# Mutating a helical minibinder against DrrA

The surface covered by this 63-residue minibinder combines exposed hydrophobic side chains, a pair of arginines and an acidic patch. It belongs to DrrA, the daunorubicin/doxorubicin resistance ATP-binding protein from Bacillota. Every structure, gain and loss described here is a computational estimate, not a measurement.

Target sequence: MSNIIEVFNLKKSYQETAAVKDLSFTIKKGELFSLLGPNGAGKSTTIDILCTLLKPDGGEVKINGFRAGKEDLQIKNDIGIVFQDSILDASLTVRENLYLRSKFYIKKKSRIQQAVHEAALAVSAMEYIDRPYGKLSGGQRRRADIARAMVHKPSVLFLDEPTAGLDPQVRHDVWEMILRLKEERNMTILLTTHYMEEAAVSDRIIMLDHGLVAAGGTPMELKEKYQVNTLDEVFLKVAKREEVLSCRY

Starting binder: MDDHRYTEEEARELVKEFYELAEEYAAGEDPYLAMIQRELILQKLYRALKQGIDDPAVKAVFN

Predicted complex (target, then binder):
Amino acid sequence: MSNIIEVFNLKKSYQETAAVKDLSFTIKKGELFSLLGPNGAGKSTTIDILCTLLKPDGGEVKINGFRAGKEDLQIKNDIGIVFQDSILDASLTVRENLYLRSKFYIKKKSRIQQAVHEAALAVSAMEYIDRPYGKLSGGQRRRADIARAMVHKPSVLFLDEPTAGLDPQVRHDVWEMILRLKEERNMTILLTTHYMEEAAVSDRIIMLDHGLVAAGGTPMELKEKYQVNTLDEVFLKVAKREEVLSCRY
Amino acid sequence: MDDHRYTEEEARELVKEFYELAEEYAAGEDPYLAMIQRELILQKLYRALKQGIDDPAVKAVFN
């Protein structure tokens, strides 16, 4: 059983605000792992550091055996990133957007065509692959965003708030697609979300609060530990244990 | 802004910027911004090709 993501004592501050205070966790190959918490809890800062887009103030990060800060190019070639806001061109088709992204990784046109086809198939986007991105529904756009992140066949997929701004039915559909990528393609996925109950399908979760781990484990372990039926209730119980958080240093 | 028509000169300037950002991306000064900017330029160059730009330097980006 091998860890594909390893994070030890991660720290990041902005001027005097500590966005990540001391964060450690590991993710096994093929896991769907979710970082939960309110905005400002350190989720986006953490994902940016793991993607080598932001330099930490301390700690160590390894992705598929490569050290962040030293082997960043190897990491960047082996990860896929879906940002909360898309950068796909609204006037280009899904196929065209995927083709252009593939050019950064793949030299031969025939291999690019195959990679585009396989990525679109993985997210069930073949039916609208030749439609302009700007003409798509929100759920279809999100599928295209994920396909773009997969064209180079990364070992790890990072999703920053992948369902934010979508209505509940579309959020459900996006989660089902993420689950299929994890299960059918054995994809390792780290995502962030503030929608606690939607993340109940994750293999493991960490609840962040003020740059620290407030709780972690499987959804079932957490519900059992706090004797509740939902992850929302777990988070409320963790917040109600503020006697630990009110201890000043 | 999705209907902008590119001139040959504009397209050549985009090619120059595309390669200059490759150096910034490798240097690590702001690799996130450089990565995003290079992809956005590539999209503009592709639109220029679809509009009929026939510049060899632009075409070479896609070879």

The binder's second helix supplies most of the interface. Its Tyr32 and Ile36 rest against target Phe83, its Glu39 pairs with target Arg101 and Arg148, and its Leu42 covers target Leu100 and Phe104. Farther along, its Arg47 and Lys50 meet target Asp89 and Glu96. Each mutant is built from, and compared with, the incumbent, the best design so far.

## F18S/E39D/R47K

This mutant ranks worse than the starting design. It has no reliable bound model, so explanations must be inferred from the old contacts. Serine removes the ring that binder Phe18, in helix 1, lays against target Phe104. Aspartate and lysine preserve charge but shorten the reach toward the target's arginine pair and Asp89, respectively.

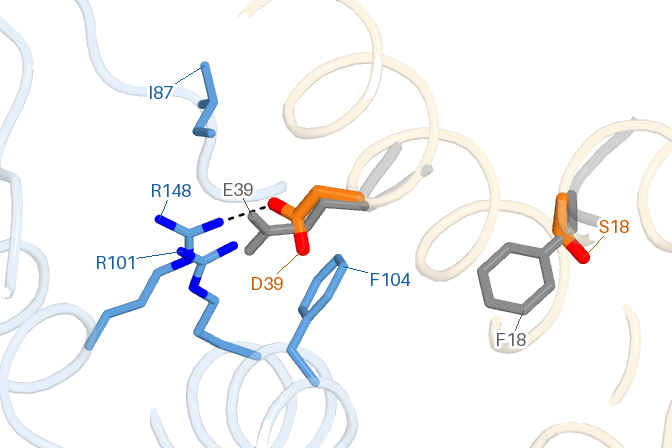
Binder mutations E39D and F18S near target Arg101, Phe104 and Arg148, with old side chains gray, new ones orange and target residues blue. Only one of the repeated predictions is pictured each time, with dashes for its possible hydrogen bonds; the text counts only contacts that most of the models share.

## D2E/E8P/M35F

The predicted effect of D2E/E8P/M35F is negative, and the mutant's placement is uncertain. Binder Asp2 and Glu8 have no stable target contacts, and Met35 only grazes target Arg101, so the contacts explain little. Proline may disturb helix 1, or phenylalanine may crowd the interface.

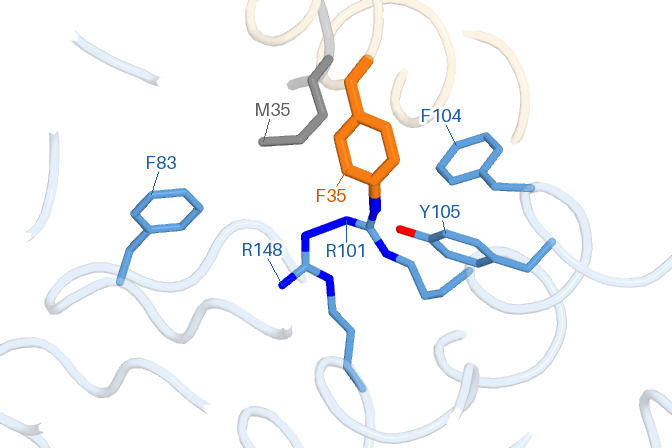
Binder mutation M35F among target Phe83, Arg101, Phe104 and Tyr105.

## E39I/L42M/R47G

These three mutations are predicted to destabilize the complex. No dependable pose emerges, but isoleucine and glycine cannot replace the salt bridges from binder Glu39 to the target arginines and from binder Arg47 to target Asp89. Glycine may also loosen helix 2. The milder L42M cannot be judged separately.

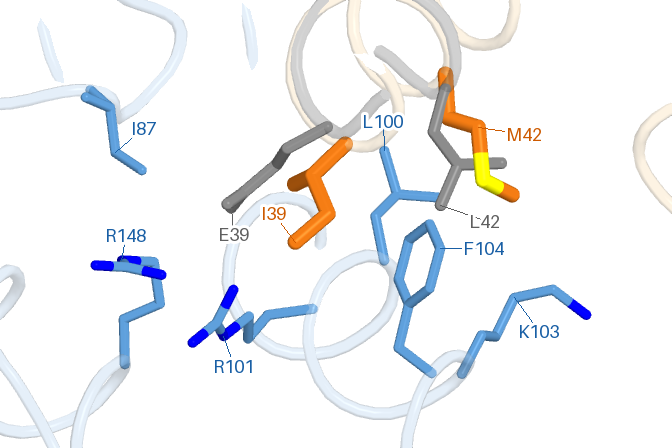
Binder mutations E39I and L42M facing target Leu100, Arg101, Phe104 and Arg148.

## L40M/R47N

The L40M/R47N mutant is predicted to bind worse, leaving the starting design as the incumbent. Binder Leu40 only brushes target Ile87, whereas binder Arg47 pairs with target Asp89 and lies against Leu92. A short, neutral asparagine probably sacrifices those interactions, although the new contacts are unresolved.

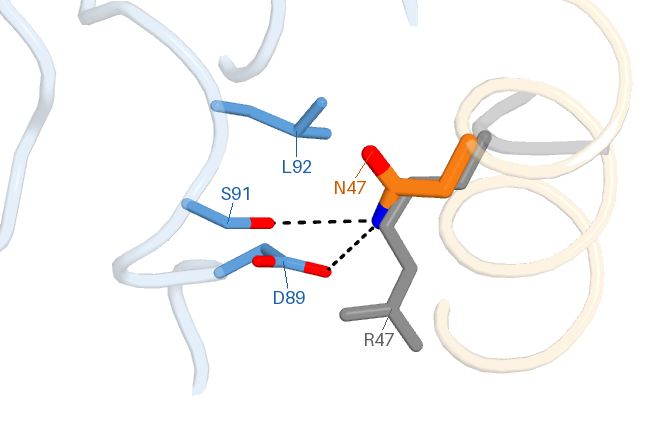
Binder mutation R47N beside target Asp89, Ser91 and Leu92.

## E24A/Y25E/E29I

This mutant ranks far better and becomes the incumbent. Binder Tyr25, in helix 1, gives up its packing against target Leu73 and Lys76, and none of the three new residues makes a steady target contact. Elsewhere, binder Arg47 gains packing against target Asp89. These changes do not readily explain so large a gain. Alanine may favor helix 1, or Ile29 may reshape the following loop, but no single mutation can be credited.

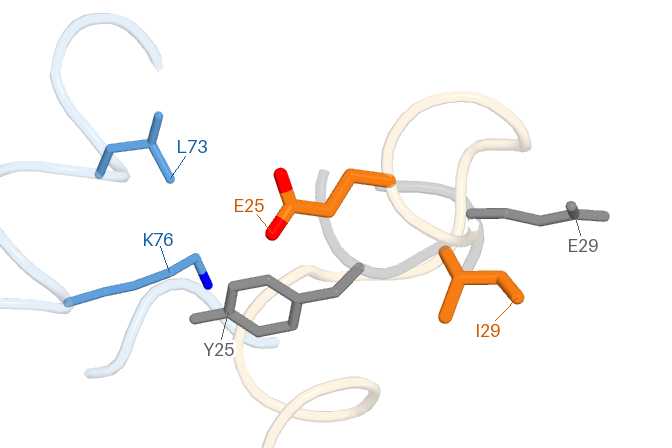
Binder mutations Y25E and E29I with target Leu73 and Lys76.

## M35Q/E39S

Together, M35Q and E39S are predicted to destabilize the complex strongly. In the incumbent, binder Met35 lies against target Phe104 and Tyr105, rings that probably suit it better than polar glutamine. Serine has neither the charge nor the length with which binder Glu39 engages the target arginines. The mutant cannot be placed reliably.

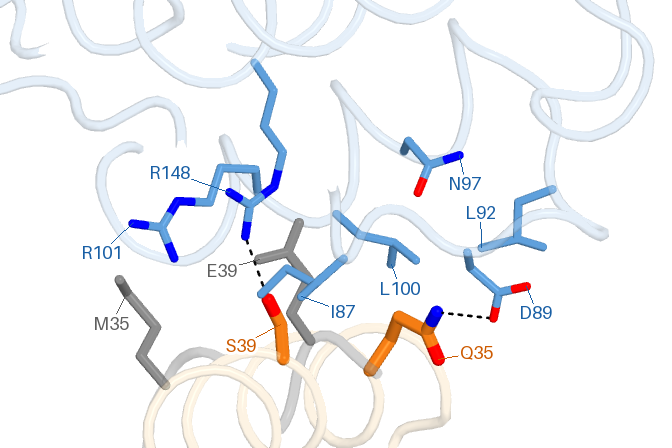
Binder mutations E39S and M35Q near target Ile87, Arg101 and Arg148.

## L33V/K50H

The L33V/K50H mutant ranks far worse, with no clear binding geometry. Binder Leu33 normally touches target Leu53, and binder Lys50 forms a salt bridge with target Glu96. Valine is shorter and less favorable in helices, while histidine is mostly uncharged at neutral pH, so both ends of helix 2 may lose their hold.

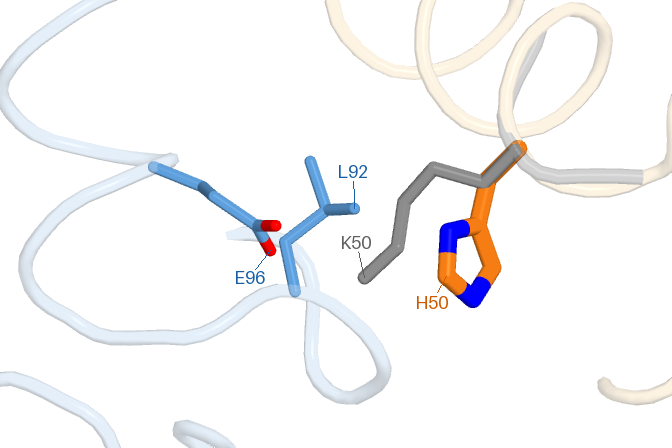
Binder mutation K50H, overlaid on the incumbent's pose, beside target Leu92 and Glu96.

## E39T/L42M

For E39T/L42M, the predicted effect is strongly negative. Methionine preserves the hydrophobic character of binder Leu42, which contacts target Phe104. Threonine, however, removes the charge that binder Glu39 presents to target Arg101 and Arg148. That is the likelier cause, though there is no trustworthy pose to check it against.

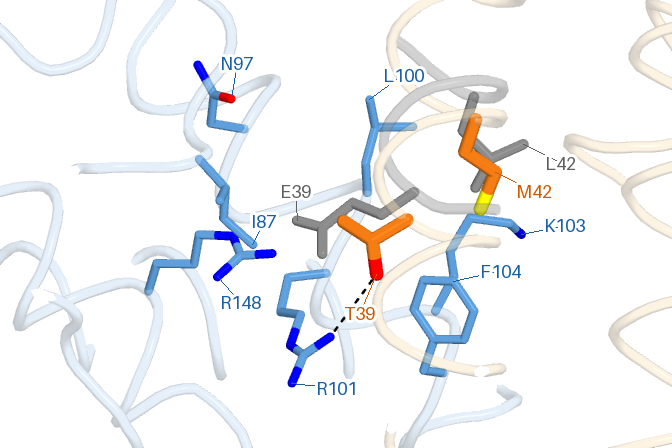
Binder mutations E39T and L42M opposite target Leu100, Arg101, Phe104 and Arg148.

## I41V/L42M

The I41V/L42M mutant is predicted to bind better, and both mutations are carried forward. Binder position 41 has no steady target contact before or after. Where the incumbent's Leu42 contacts target Phe104, Met42 also reaches target Leu100 and Lys103, suggesting that a longer, flexible chain fits this patch. Binder Asp30 gains a salt bridge to target Lys55, and binder Tyr32 gains packing against target Cys51.

I41V may contribute too. Still, Met42 is evidently tolerated, which points toward its companion mutations as the cause of the earlier losses.

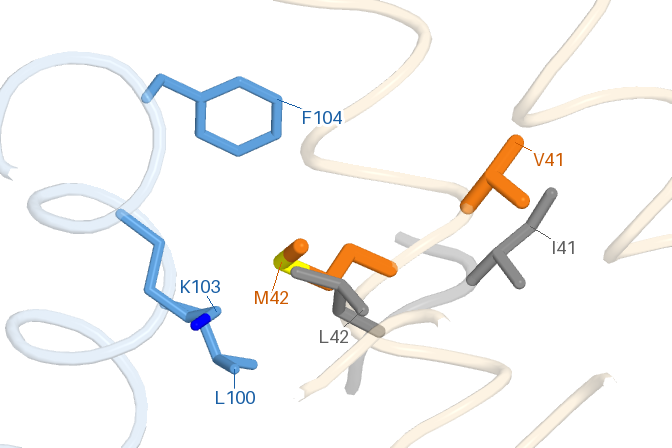
Binder mutations L42M and I41V with target Leu100, Lys103 and Phe104.

## E39K/F62Y

This pair ranks far worse than the new incumbent and yields no dependable pose. Lysine at binder position 39 would bring a positive charge toward two target arginines, plausibly replacing attraction with repulsion. In helix 3, binder Phe62 touches target Leu100 and hydrogen-bonds through its backbone to target Lys103. Tyrosine could retain both interactions, but its own effect is unknown.

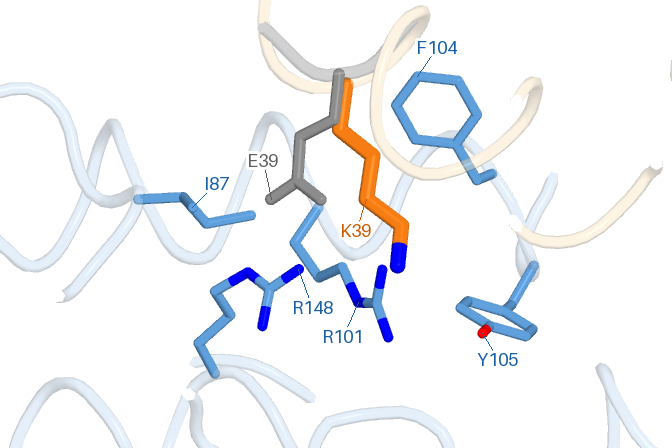
Binder mutation E39K, overlaid on the incumbent's pose, near target Arg101, Phe104 and Arg148.

## D30A/I36L/E39P

A large destabilization is predicted for D30A/I36L/E39P. Its bound arrangement is uncertain, but alanine cannot keep the binder loop's salt bridge to target Lys55, and leucine changes the shape presented to target Phe83 and Ile87. Proline removes the charge of binder Glu39 and probably distorts helix 2, since it lacks a backbone amide hydrogen.

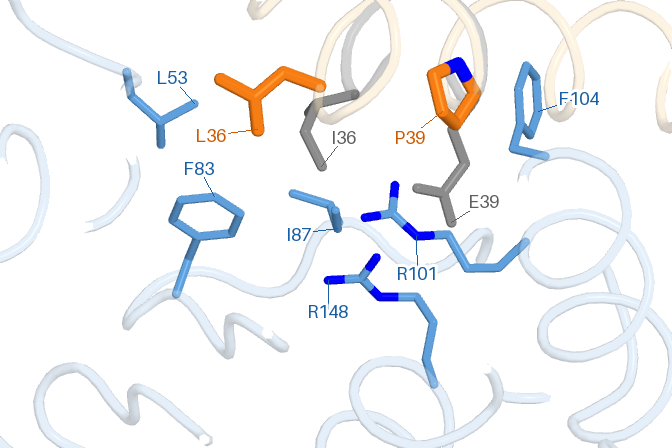
Binder mutations E39P and I36L facing target Phe83, Ile87, Arg101 and Arg148.

## E39M/N63R

The E39M/N63R mutant ranks worse. Binder Met39 fits against target Ile87, Arg101, Phe104 and Arg148, but the salt bridges are gone. The binder's terminal residue only skims target Lys103, whether asparagine or arginine. Packing by a long, unbranched side chain therefore seems to compensate only partly for the missing charge.

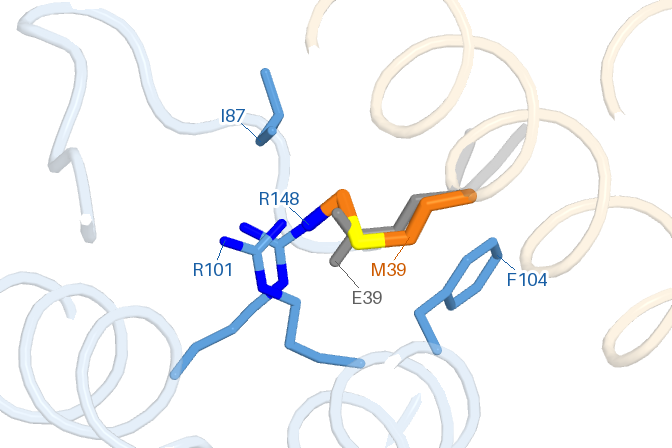
Binder mutation E39M among target Ile87, Arg101, Phe104 and Arg148.

## E39V/Q43Y

With E39V/Q43Y, the design is predicted to bind far worse, and its position on the target is unresolved. The incumbent's Gln43 hydrogen-bonds to the backbone of target Ile87 and rests against Asp89 and Leu92 in the same loop. Bulky tyrosine is unlikely to reproduce that geometry, and valine cannot form salt bridges with the target arginines.

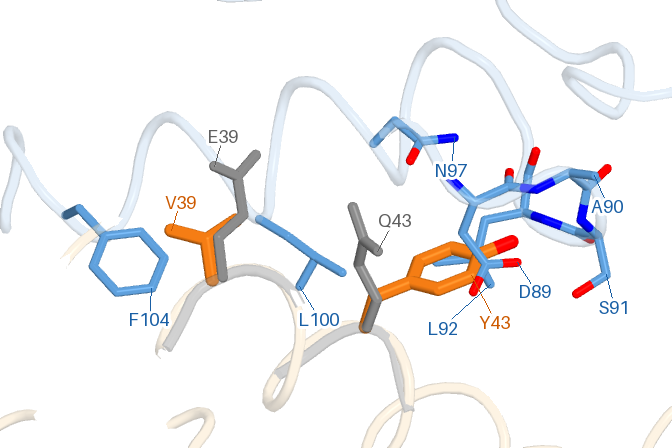
Binder mutations Q43Y and E39V, overlaid on the incumbent's pose, near target Asp89, Leu92, Leu100 and Phe104.

## M1V/E25F/I36V

The predicted effect of M1V/E25F/I36V is strongly negative. Binder Val1 loses methionine's contacts with target Ser91 and Lys135. Binder Glu25, which in this incumbent pairs with target Lys76, gives way to a ring lying against target Leu73. Binder Val36 scarcely reaches target Ile87, whereas isoleucine covers both it and Phe83.

Binder Asp30 also loses its bridge to target Lys55, and binder Pro31 leaves target Asp72 and Leu73. The penalty may thus reflect loosening around the start of helix 2.

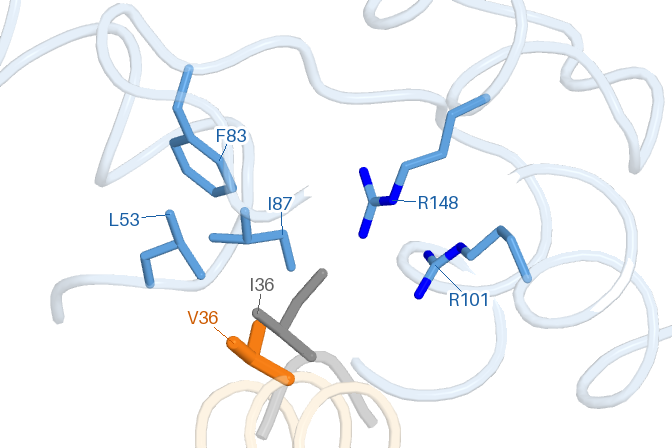
Binder mutation I36V beside target Leu53, Phe83 and Ile87.

## Y32I/Q43N/R47Y

This triple mutant ranks far worse and cannot be positioned with confidence. Binder Tyr32 nestles among target Cys51, Leu53, Lys76, Ile79 and Ile81 and hydrogen-bonds to target Arg101; isoleucine offers neither its ring nor its hydroxyl. Binder Asn43 may fall short of the target Ile87 backbone, and binder Tyr47 has no charge to pair with target Asp89. Any of these could matter.

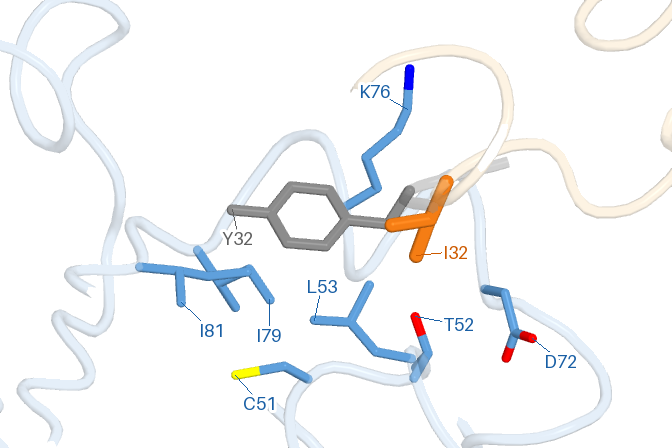
Binder mutation Y32I among target Cys51, Leu53, Lys76, Ile79 and Ile81.

## M35F/K50R

M35F/K50R is predicted to destabilize the complex greatly. Binder Arg50 preserves the salt bridge with target Glu96. Binder residue 35, however, exchanges target Lys76, Phe104 and Tyr105 for Leu53, Ile81, Phe83 and Arg101. The binder shifts, separating its Asp30 from target Lys55 and its Pro31 from target Asp72 and Leu73. The rigid ring may be gaining its contacts at the expense of the overall fit.

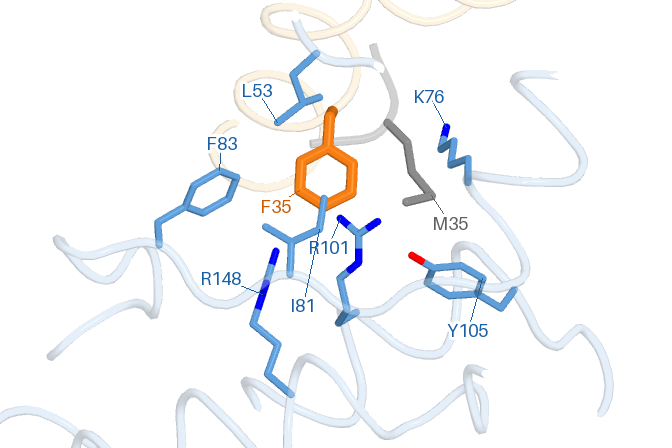
Binder mutation M35F with target Leu53, Ile81, Phe83, Arg101 and Tyr105.

## M35K/E39D

The M35K/E39D mutant is predicted to bind far worse, with no reliable model of its contacts. Lysine puts a charge where binder Met35 packs beside target Lys76, inviting repulsion. Aspartate keeps the charge of binder Glu39 but is one methylene shorter, perhaps too short to engage both target arginines.

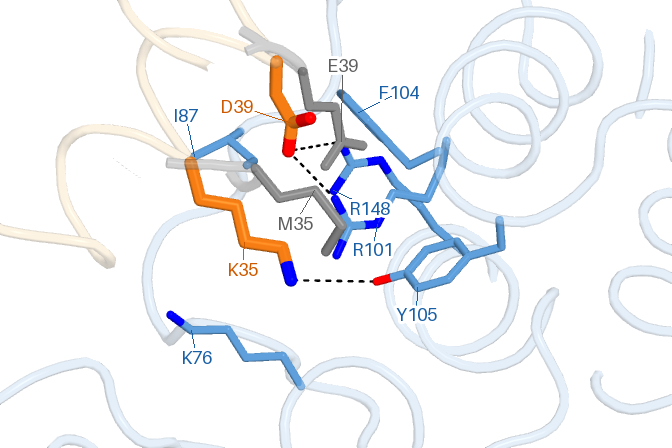
Binder mutations E39D and M35K near target Lys76, Arg101, Phe104 and Arg148.

## The best design and what the target favors

The best design overall carries E24A/Y25E/E29I/I41V/L42M. It ranks far better than the start, and its interface is modelled with confidence.

Final binder: MDDHRYTEEEARELVKEFYELAEAEAAGIDPYLAMIQRELVMQKLYRALKQGIDDPAVKAVFN

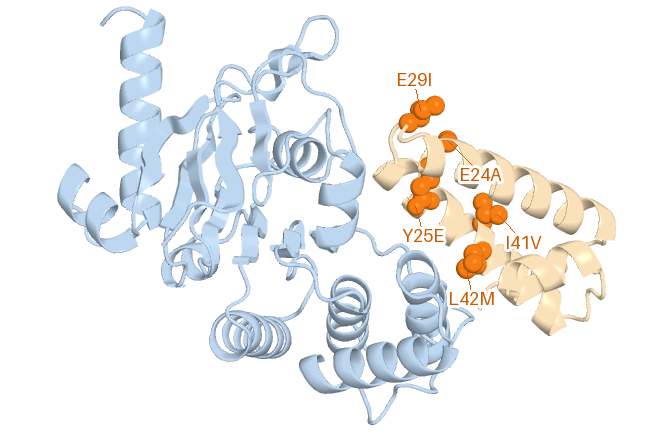
The whole final complex, with the target pale blue, the binder pale orange and side chains that differ from the start as orange spheres.

The predictions favor a helix that matches the target's charges, although every mutant combines changes and preferences at single positions remain inferences. The most consistent is for glutamate at binder position 39, facing target Arg101 and Arg148: every mutant that replaces it ranks worse, even with aspartate. Binder Arg47 and Lys50 complement target Asp89 and Glu96, while binder Gln43 reaches the target Ile87 backbone. Acidic residues at binder positions 25 and 30 can pair with target Lys76 and Lys55.

Around these polar contacts, the models favor closely fitted hydrophobic side chains. The binder uses Tyr32 in the pocket by target Leu53, Ile36 against target Phe83 and Ile87, and flexible methionines at 35 and 42 around target Phe104. Its aromatic Phe18, Tyr46 and Phe62 extend the cover over target Phe104 and Leu100.

The predictions argue against removing or reversing the interface charges, shortening well-fitted side chains, placing rings at binder positions 25, 35 or 43, making position 35 polar, and putting proline or glycine within the helices.